# Substitutions in a minibinder against an anti-sigma factor antagonist

The target is an anti-sigma factor antagonist from Cyanophyceae.

Target sequence: MFKVFQPNQFVTEVNAFEIREWVQDSISKGANHLLIDFQDVTFINSSGLGALAIALKMVRDAGCRLAICSLSAQARMTLEIAGMDRAFEIYACSDEFKRNTLEVQAQGV

Starting binder sequence: MSSVEDLILDLIVDLFENPDDPERAERNFRRTVARIRSRGPDSDRAIERLERFFRQFMEELRRRREQ

Folding the sequences together gives this model.
């Protein structure tokens, strides 16, 4: 089972709590695969990177998988400058993530 | 034994969980750099990127405290 969160316009300190709440709620509902879809995100700052880092740690500690997708050039560059681009599983779009996730589940049986 | 990416992630998480302790931030940054440097010949690029991020992060934290 997977869950998708789509932040609005930016990922900063303003919505960091919402991201963490979504992660916790998704795990509590039995999600194994979590996706943050940056399709509508035009800006991310260092506080937003911190929120994503904390979310990734929470997901890993729970034994779940977190991916991100649809990064703008600004969001991708911000991750790369921090050296975090290789820490995340990154997809071009949500359909790519969902297809990969369904294929892994079907094959891993 | 953590990958370079895991070392960076751990540092960033600690920075955001302990924003009011710049001495801790500096110690953890230096420790992380040392651990990355020990991991292989390509470490210099990762260290350069991390140092830029860390200095930008510390500046951003200082500005927020002055508000």
């Amino acid at each position: 089972m997977f869950k998708v969160f789509q932040p609005n316009q930016f990922v900063t300190e303003v919505n960091a709590f919402e991201i963490r709440e979504w992660v916790q709620d998704s795990i509590s509902k039995g999600a194994n695969h979590l996706l943050i879809d940056f399709q509508d995100v035009t800006f991310i700052n260092s506080s937003g990177l911190g929120a994503l880092a904390i979310a990734l740690k929470m997901v890993r500690d729970a034994g779940c998988r977190l991916a991100i997708c649809s990064l703008s050039a600004q969001a991708r560059m911000t991750l790369e400058i921090a050296g975090m681009d290789r820490a995340f599983e990154i997809y071009a779009c949500s359909d790519e993530f969902k297809r990969n996730t369904l294929e892994v589940q079907a094959q891993g049986v | 034994m953590s990958s370079v990416e895991d070392l960076i992630l751990d540092l960033i998480v600690d920075l955001f969980e302990n924003p009011d302790d710049p001495e801790r931030a500096e110690r953890n940054f230096r420790r992380t750099v040392a651990r990355i440097r020990s991991r292989g010949p390509d470490s210099d690029r990762a260290i350069e990127r991390l140092e830029r991020f860390f200095r930008q992060f510390m500046e951003e934290l200082r500005r927020r405290r002055e508000q």

Every structure and every binding outcome described here is computed by a model; none has been measured in an experiment.

## E5D

This design shortens an acidic side chain near the start of the binder's helix 1. Computed binding is essentially unchanged, and the template keeps E5. In the template, E5 rests against R86 and A87 of the target. D5 still touches R86 but no longer reaches A87. Both residues carry a negative charge, which suits the positive R86, so keeping that charge may matter more here than the small contact with A87.

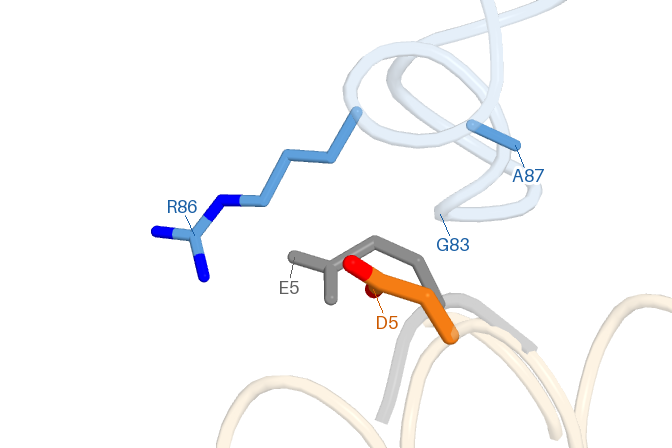
Close-up of E5D, with the old side chain in gray, the new one in orange and target residues G83, R86 and A87 in blue. The close-ups each come from a single predicted structure, whose polar contacts are dashed; the discussion ignores those that don't recur across predictions.

## E5Y

The same helix 1 position now receives a large aromatic residue in place of the acid. Predicted affinity stays about level, so E5 remains in the template. Y5 lies against R86 and forms a hydrogen bond with it, while the contact with A87 disappears. Elsewhere on helix 1, the binder's D10 picks up a salt bridge with the target's K57. On paper these are useful additions, and the contacts don't explain why they bring no predicted gain.

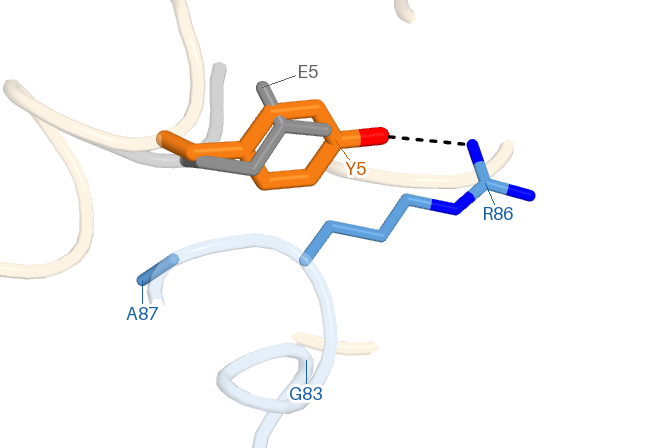
Close-up of E5Y beside target residues G83, R86 and A87.

## S3P + E5T + R49G

Two substitutions fall at the start of helix 1 and the third in helix 3. Together they make computed binding go up, and all three are carried into the template. Position 3 has no lasting contact with the target before or after. T5 gives up R86 but keeps A87. R49 was only loosely near E80, I81, G83 and D85, and G49 is just as loosely near I81 and A82.

The clearer changes are at neighboring residues: the binder's M1 now rests on R60 and A87, and I8 reaches M84. That added nonpolar contact may contribute to the gain, but the design can't show which substitution matters.

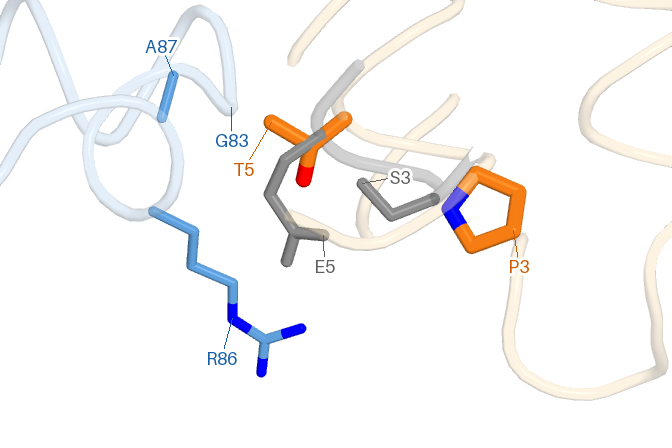
Close-up of S3P and E5T with target residues G83, R86 and A87.

## M1R + I8K + E60Q

This design puts positive charges at M1, in the loop before helix 1, and at I8 in helix 1, and removes a negative charge from E60 in helix 3. Predicted affinity decreases sharply, and the template stays as it was. In the template, M1 lies on R60 and A87, I8 meets M84, and E60 hydrogen-bonds to S46 and S47 despite sitting near the target's acidic E13.

The model finds no reliable placement for the variant, so its new contacts can't be read. One plausible problem is charge: R1 would sit near the target's R60, and K8 would replace a nonpolar partner for M84. The three effects remain entangled.

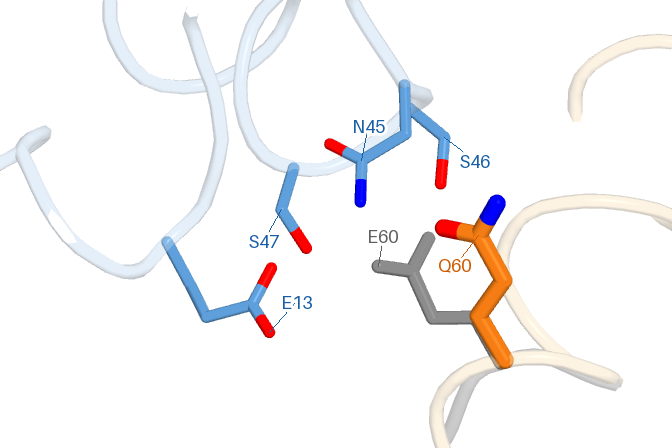
Close-up of E60Q, laid onto the earlier design's pose, near target residues E13, N45, S46 and S47.

## F16M + G49N

Here a flexible nonpolar chain replaces an aromatic ring toward the end of helix 1, and asparagine replaces glycine in helix 3. Computed binding barely moves, and neither substitution is kept. F16 covers S46, S47 and G50 of the target, whereas M16 shifts to G50 and I54. N49, like G49, makes only glancing contact, now with E80 and I81.

Around them, the binder's F57 gains S46, and E60 gains contact with N45 and a hydrogen bond to the backbone of S46, while E17 loses I54. These gains and losses may roughly cancel.

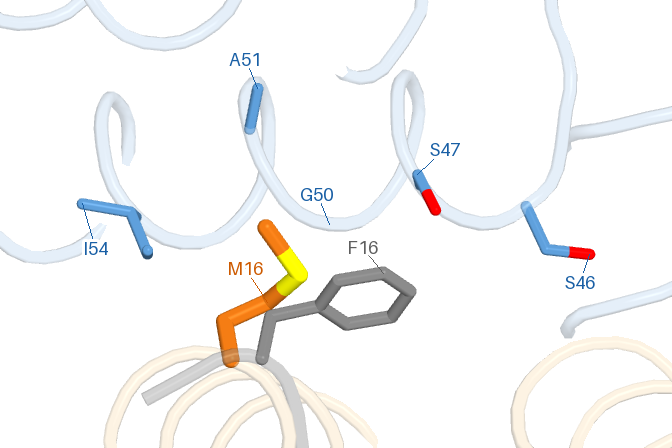
Close-up of F16M with target residues S46, S47, G50, A51 and I54.

## F16L

Leucine now takes the helix 1 position on its own. Predicted affinity falls by a large margin, and F16 stays in the template. The phenylalanine's contacts with S46, S47 and G50 are the ones at stake, but the model doesn't settle on a trustworthy pose with L16. Leucine is nonpolar too, though smaller and without a ring. Since methionine also lacks a ring and held level alongside G49N, the loss of aromaticity is not a sufficient explanation, and the contacts offer no better one.

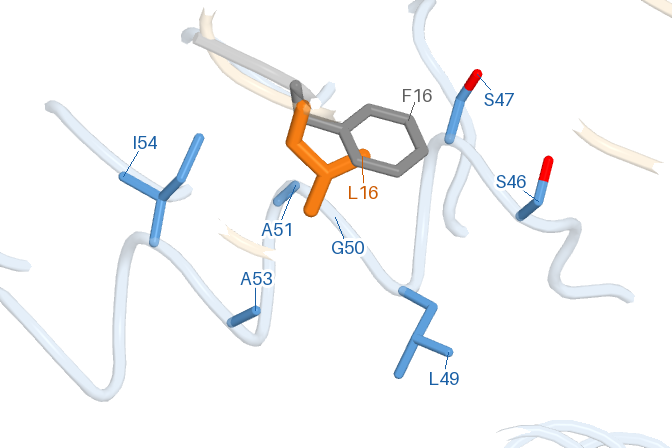
Close-up of F16L, laid onto the earlier design's pose, with target residues S46, S47, L49, G50, A51, A53 and I54.

## F16E + L50Y + E60A

This design places an acid at position 16 of helix 1, an aromatic at position 50 of helix 3, and a small nonpolar residue at position 60 of helix 3. Computed binding goes down steeply, leaving the template unchanged. Before the change, F16 covers S46, S47 and G50, L50 only skims I81 and A82, and E60 hydrogen-bonds to S46 and S47.

No dependable pose emerges for the variant. Alanine has no polar group with which to replace the hydrogen bonds of E60, which could be part of the problem, but this combination can't separate that from the other two substitutions.

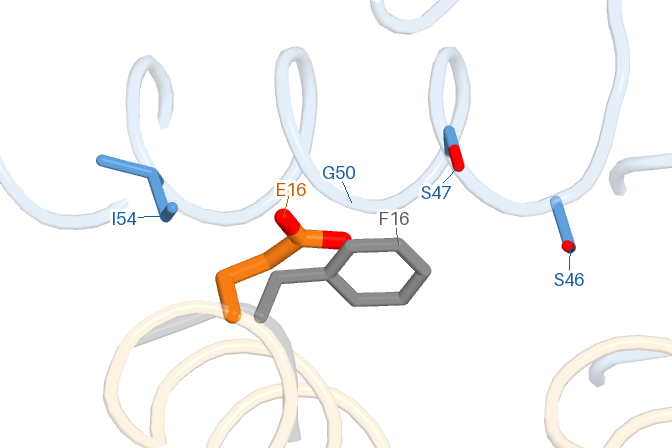
Close-up of F16E, laid onto the earlier design's pose, near target residues S46, S47, G50 and I54.

## M1D + G49D + L50W

Acids go in at the binder's first residue and at position 49, with a bulky tryptophan next door at position 50. Predicted affinity drops heavily, and none of the three is adopted. M1 rests on R60 and A87 in the template, while G49 and L50 in helix 3 lie only at the fringe of I81 and A82.

An acid near R60 might look attractive, since the charges are opposite. The variant's pose is too uncertain to show whether they meet, and the contacts don't reveal which substitution does the harm.

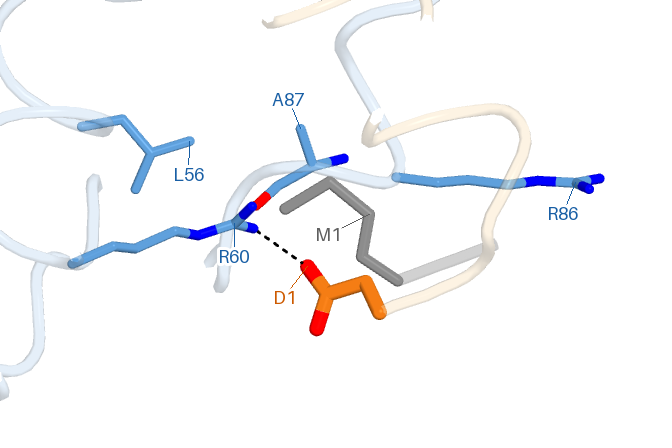
Close-up of M1D near target residues L56, R60, R86 and A87.

## V13A + E17Q + F53M

Two helix 1 residues and one helix 3 aromatic change together. Computed binding goes down, and the template is retained. V13 touches A53, I54 and K57, but A13 keeps only K57. Q17 holds the same contact with I54 that E17 had. F53 spans S46, L49 and A82, while M53 keeps just A82.

The binder's I8 and L9 also lose M84, although D10 gains a salt bridge with K57. The lost nonpolar contact probably outweighs that salt bridge, though the share due to each substitution is unknown.

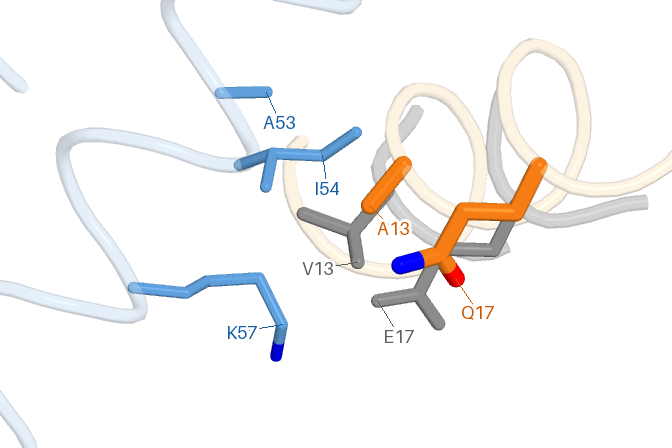
Close-up of V13A and E17Q with target residues A53, I54 and K57.

## M58Q

A nonpolar residue in helix 3 becomes a polar one. Predicted affinity increases, and Q58 joins the template. Neither M58 nor Q58 has a lasting contact with the target, so the benefit isn't a direct one that the model shows. The only listed change is that the binder's R64, further along helix 3, now lies against E13. Their opposite charges suit each other, but how position 58 would bring this about is unclear.

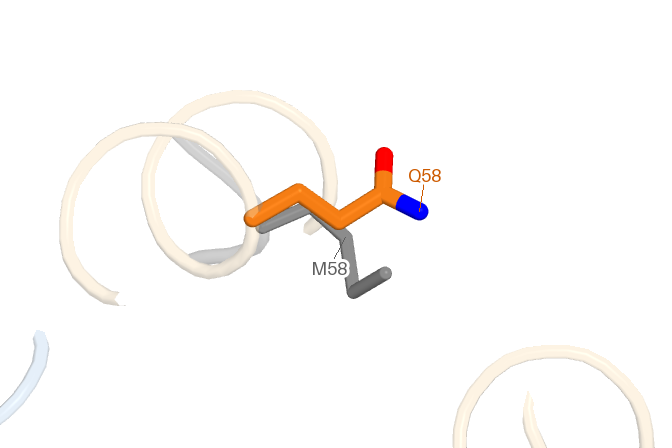
Close-up of M58Q, where no target residue is close enough to be drawn.

## F53V

Valine replaces the helix 3 phenylalanine, this time with nothing else altered. Computed binding falls a long way, and F53 stays. V53 still meets L49 and A82 but loses S46. The disturbance reaches helix 1 as well, where M1 lets go of R60 and A87 and I8 loses M84. Valine is much smaller than phenylalanine and probably fills too little of the space between the binder and this part of the target.

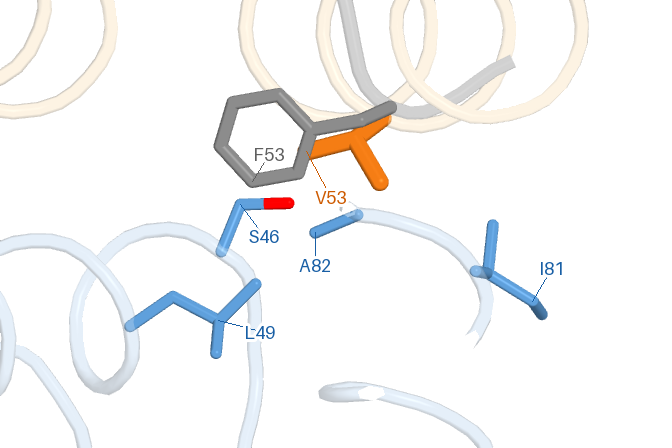
Close-up of F53V with target residues S46, L49, I81 and A82.

## G49N

Asparagine returns to position 49 of helix 3, now alone. Predicted affinity decreases, so the template keeps glycine. G49 only brushes I81, and N49 brushes E80 and I81. So slight a change in contact doesn't account for the result. The earlier pairing with F16M came out level, but it was built on a different template and included a second substitution.

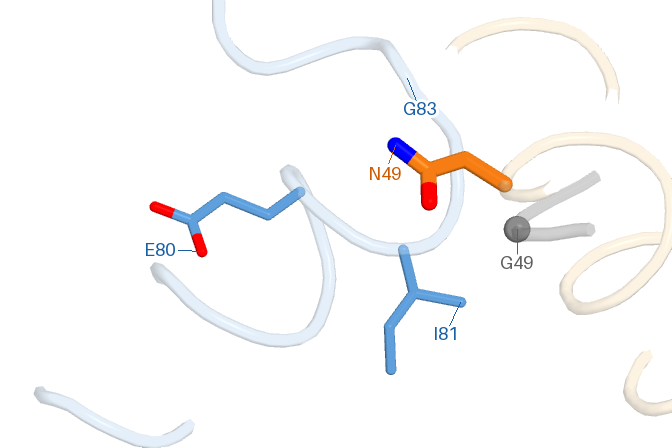
Close-up of G49N near target residues E80, I81 and G83.

## F53Y

This substitution keeps the aromatic ring in helix 3 and adds a hydroxyl group. Computed binding goes up, and Y53 enters the template. Y53 preserves the contacts with S46, L49 and A82 and adds a hydrogen bond to the backbone of S46.

Nearby, the binder's Q56 hydrogen-bonds to S46, F57 touches S46 and F16 reaches I54, while E60 loses one hydrogen bond to S46. The likely advantage of tyrosine is that it offers a polar group without giving up the ring.

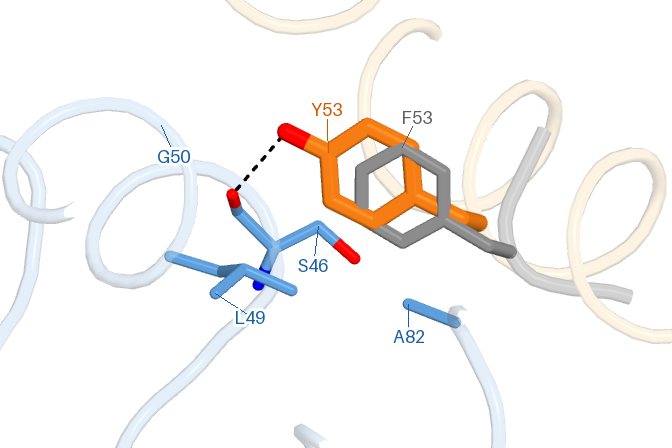
Close-up of F53Y with target residues S46, L49, G50 and A82.

## E60S

A short polar residue replaces the helix 3 glutamate. Predicted affinity plunges, and E60 is kept. E60 touches N45 and S46, and it hydrogen-bonds to the backbone of S46 and S47 and to S47 itself. S60 is merely in the vicinity of the two serines. R52 also loses I81, Q56 loses its hydrogen bond to S46, and F57 loses its contact there. Serine can form hydrogen bonds, but its side chain is probably too short to replace glutamate here.

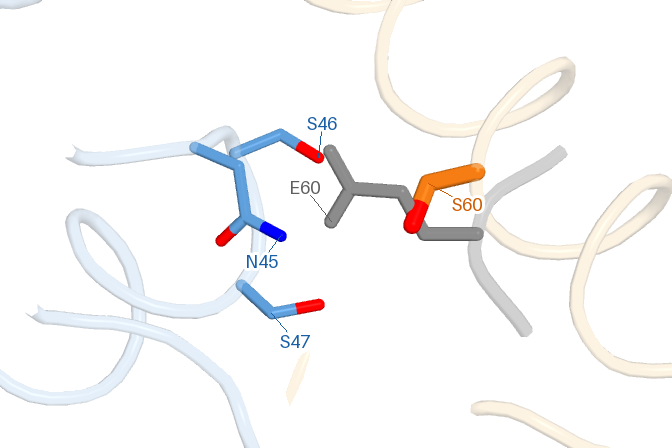
Close-up of E60S with target residues N45, S46 and S47.

## I12L + R64A

One nonpolar residue replaces another in helix 1, and a positive charge disappears from helix 3. Computed binding goes down, and both original residues stay. L12 keeps the contacts of I12 with A53 and M84 and adds L49. A64, by contrast, has no lasting contact, whereas R64 lay against E13. Losing that oppositely charged partner may explain the drop, but leucine's part in it hasn't been isolated.

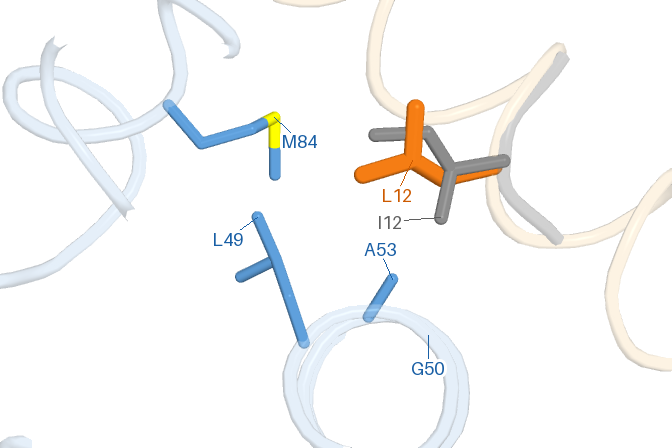
Close-up of I12L with target residues L49, G50, A53 and M84.

## F16A + R52I

The helix 1 aromatic shrinks to alanine, while a charged helix 3 residue becomes nonpolar. Predicted affinity increases, and both substitutions are carried forward. F16 touched the target's own A16 along with S47, G50, A51 and I54; the binder's A16 retains only G50 and I54. Position 52 meets I81 before and after, and isoleucine may suit that nonpolar neighbor better than arginine. The gain belongs to the pair, since neither substitution is tested alone.

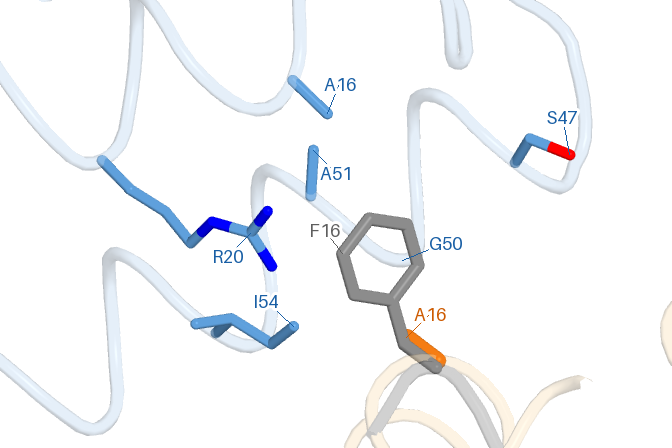
Close-up of F16A with target residues A16, R20, S47, G50, A51 and I54.

## The overall best design

The F16A + R52I design is the best of the series, with computed binding far above that of the start. It combines S3P, E5T, F16A, R49G, R52I, F53Y and M58Q.

Final binder sequence: MSPVTDLILDLIVDLAENPDDPERAERNFRRTVARIRSRGPDSDRAIEGLEIYFRQFQEELRRRREQ

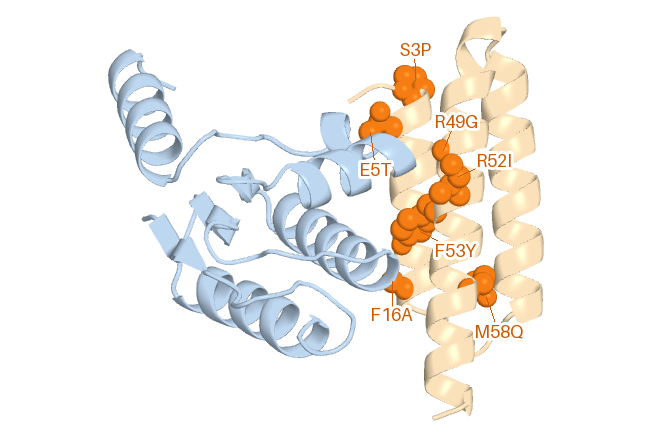
The whole final complex, with the target in pale blue, the binder in pale orange and the side chains that differ from the start shown as orange spheres.

## What this target wants from a binder

The predictions favor a nonpolar face on helix 1. I8, L9, I12 and V13 lie against G83, M84, A53, I54 and L56, with V13 also touching K57. Designs that put lysine at position 8 or alanine at 13 fare worse, though always alongside other substitutions. M1 adds nonpolar contact with A87, and both designs that charge it fall sharply, again in combination.

On helix 3, position 53 favors an aromatic side chain, best of all tyrosine, which covers S46, L49 and A82 and hydrogen-bonds to the backbone of S46. Valine alone is much worse. Position 60 favors glutamate, whose hydrogen bonds to S46 and S47 appear to outweigh its closeness to the acidic E13. Serine alone fails badly there, and glutamine and alanine appear only in combinations that do too.

Other positions call for more caution. Keeping R64 near E13 looks sensible, and isoleucine at 52 is a reasonable match for I81, but neither is isolated. Glycine is the safer choice at 49, and glutamine at 58 helps for reasons the contacts don't show. Position 5 tolerates varied side chains. Position 16 follows no simple size rule: leucine alone is much worse, yet alanine belongs to the best design. What the predictions most clearly advise against is shortening E60 or replacing the aromatic at 53 with a small side chain.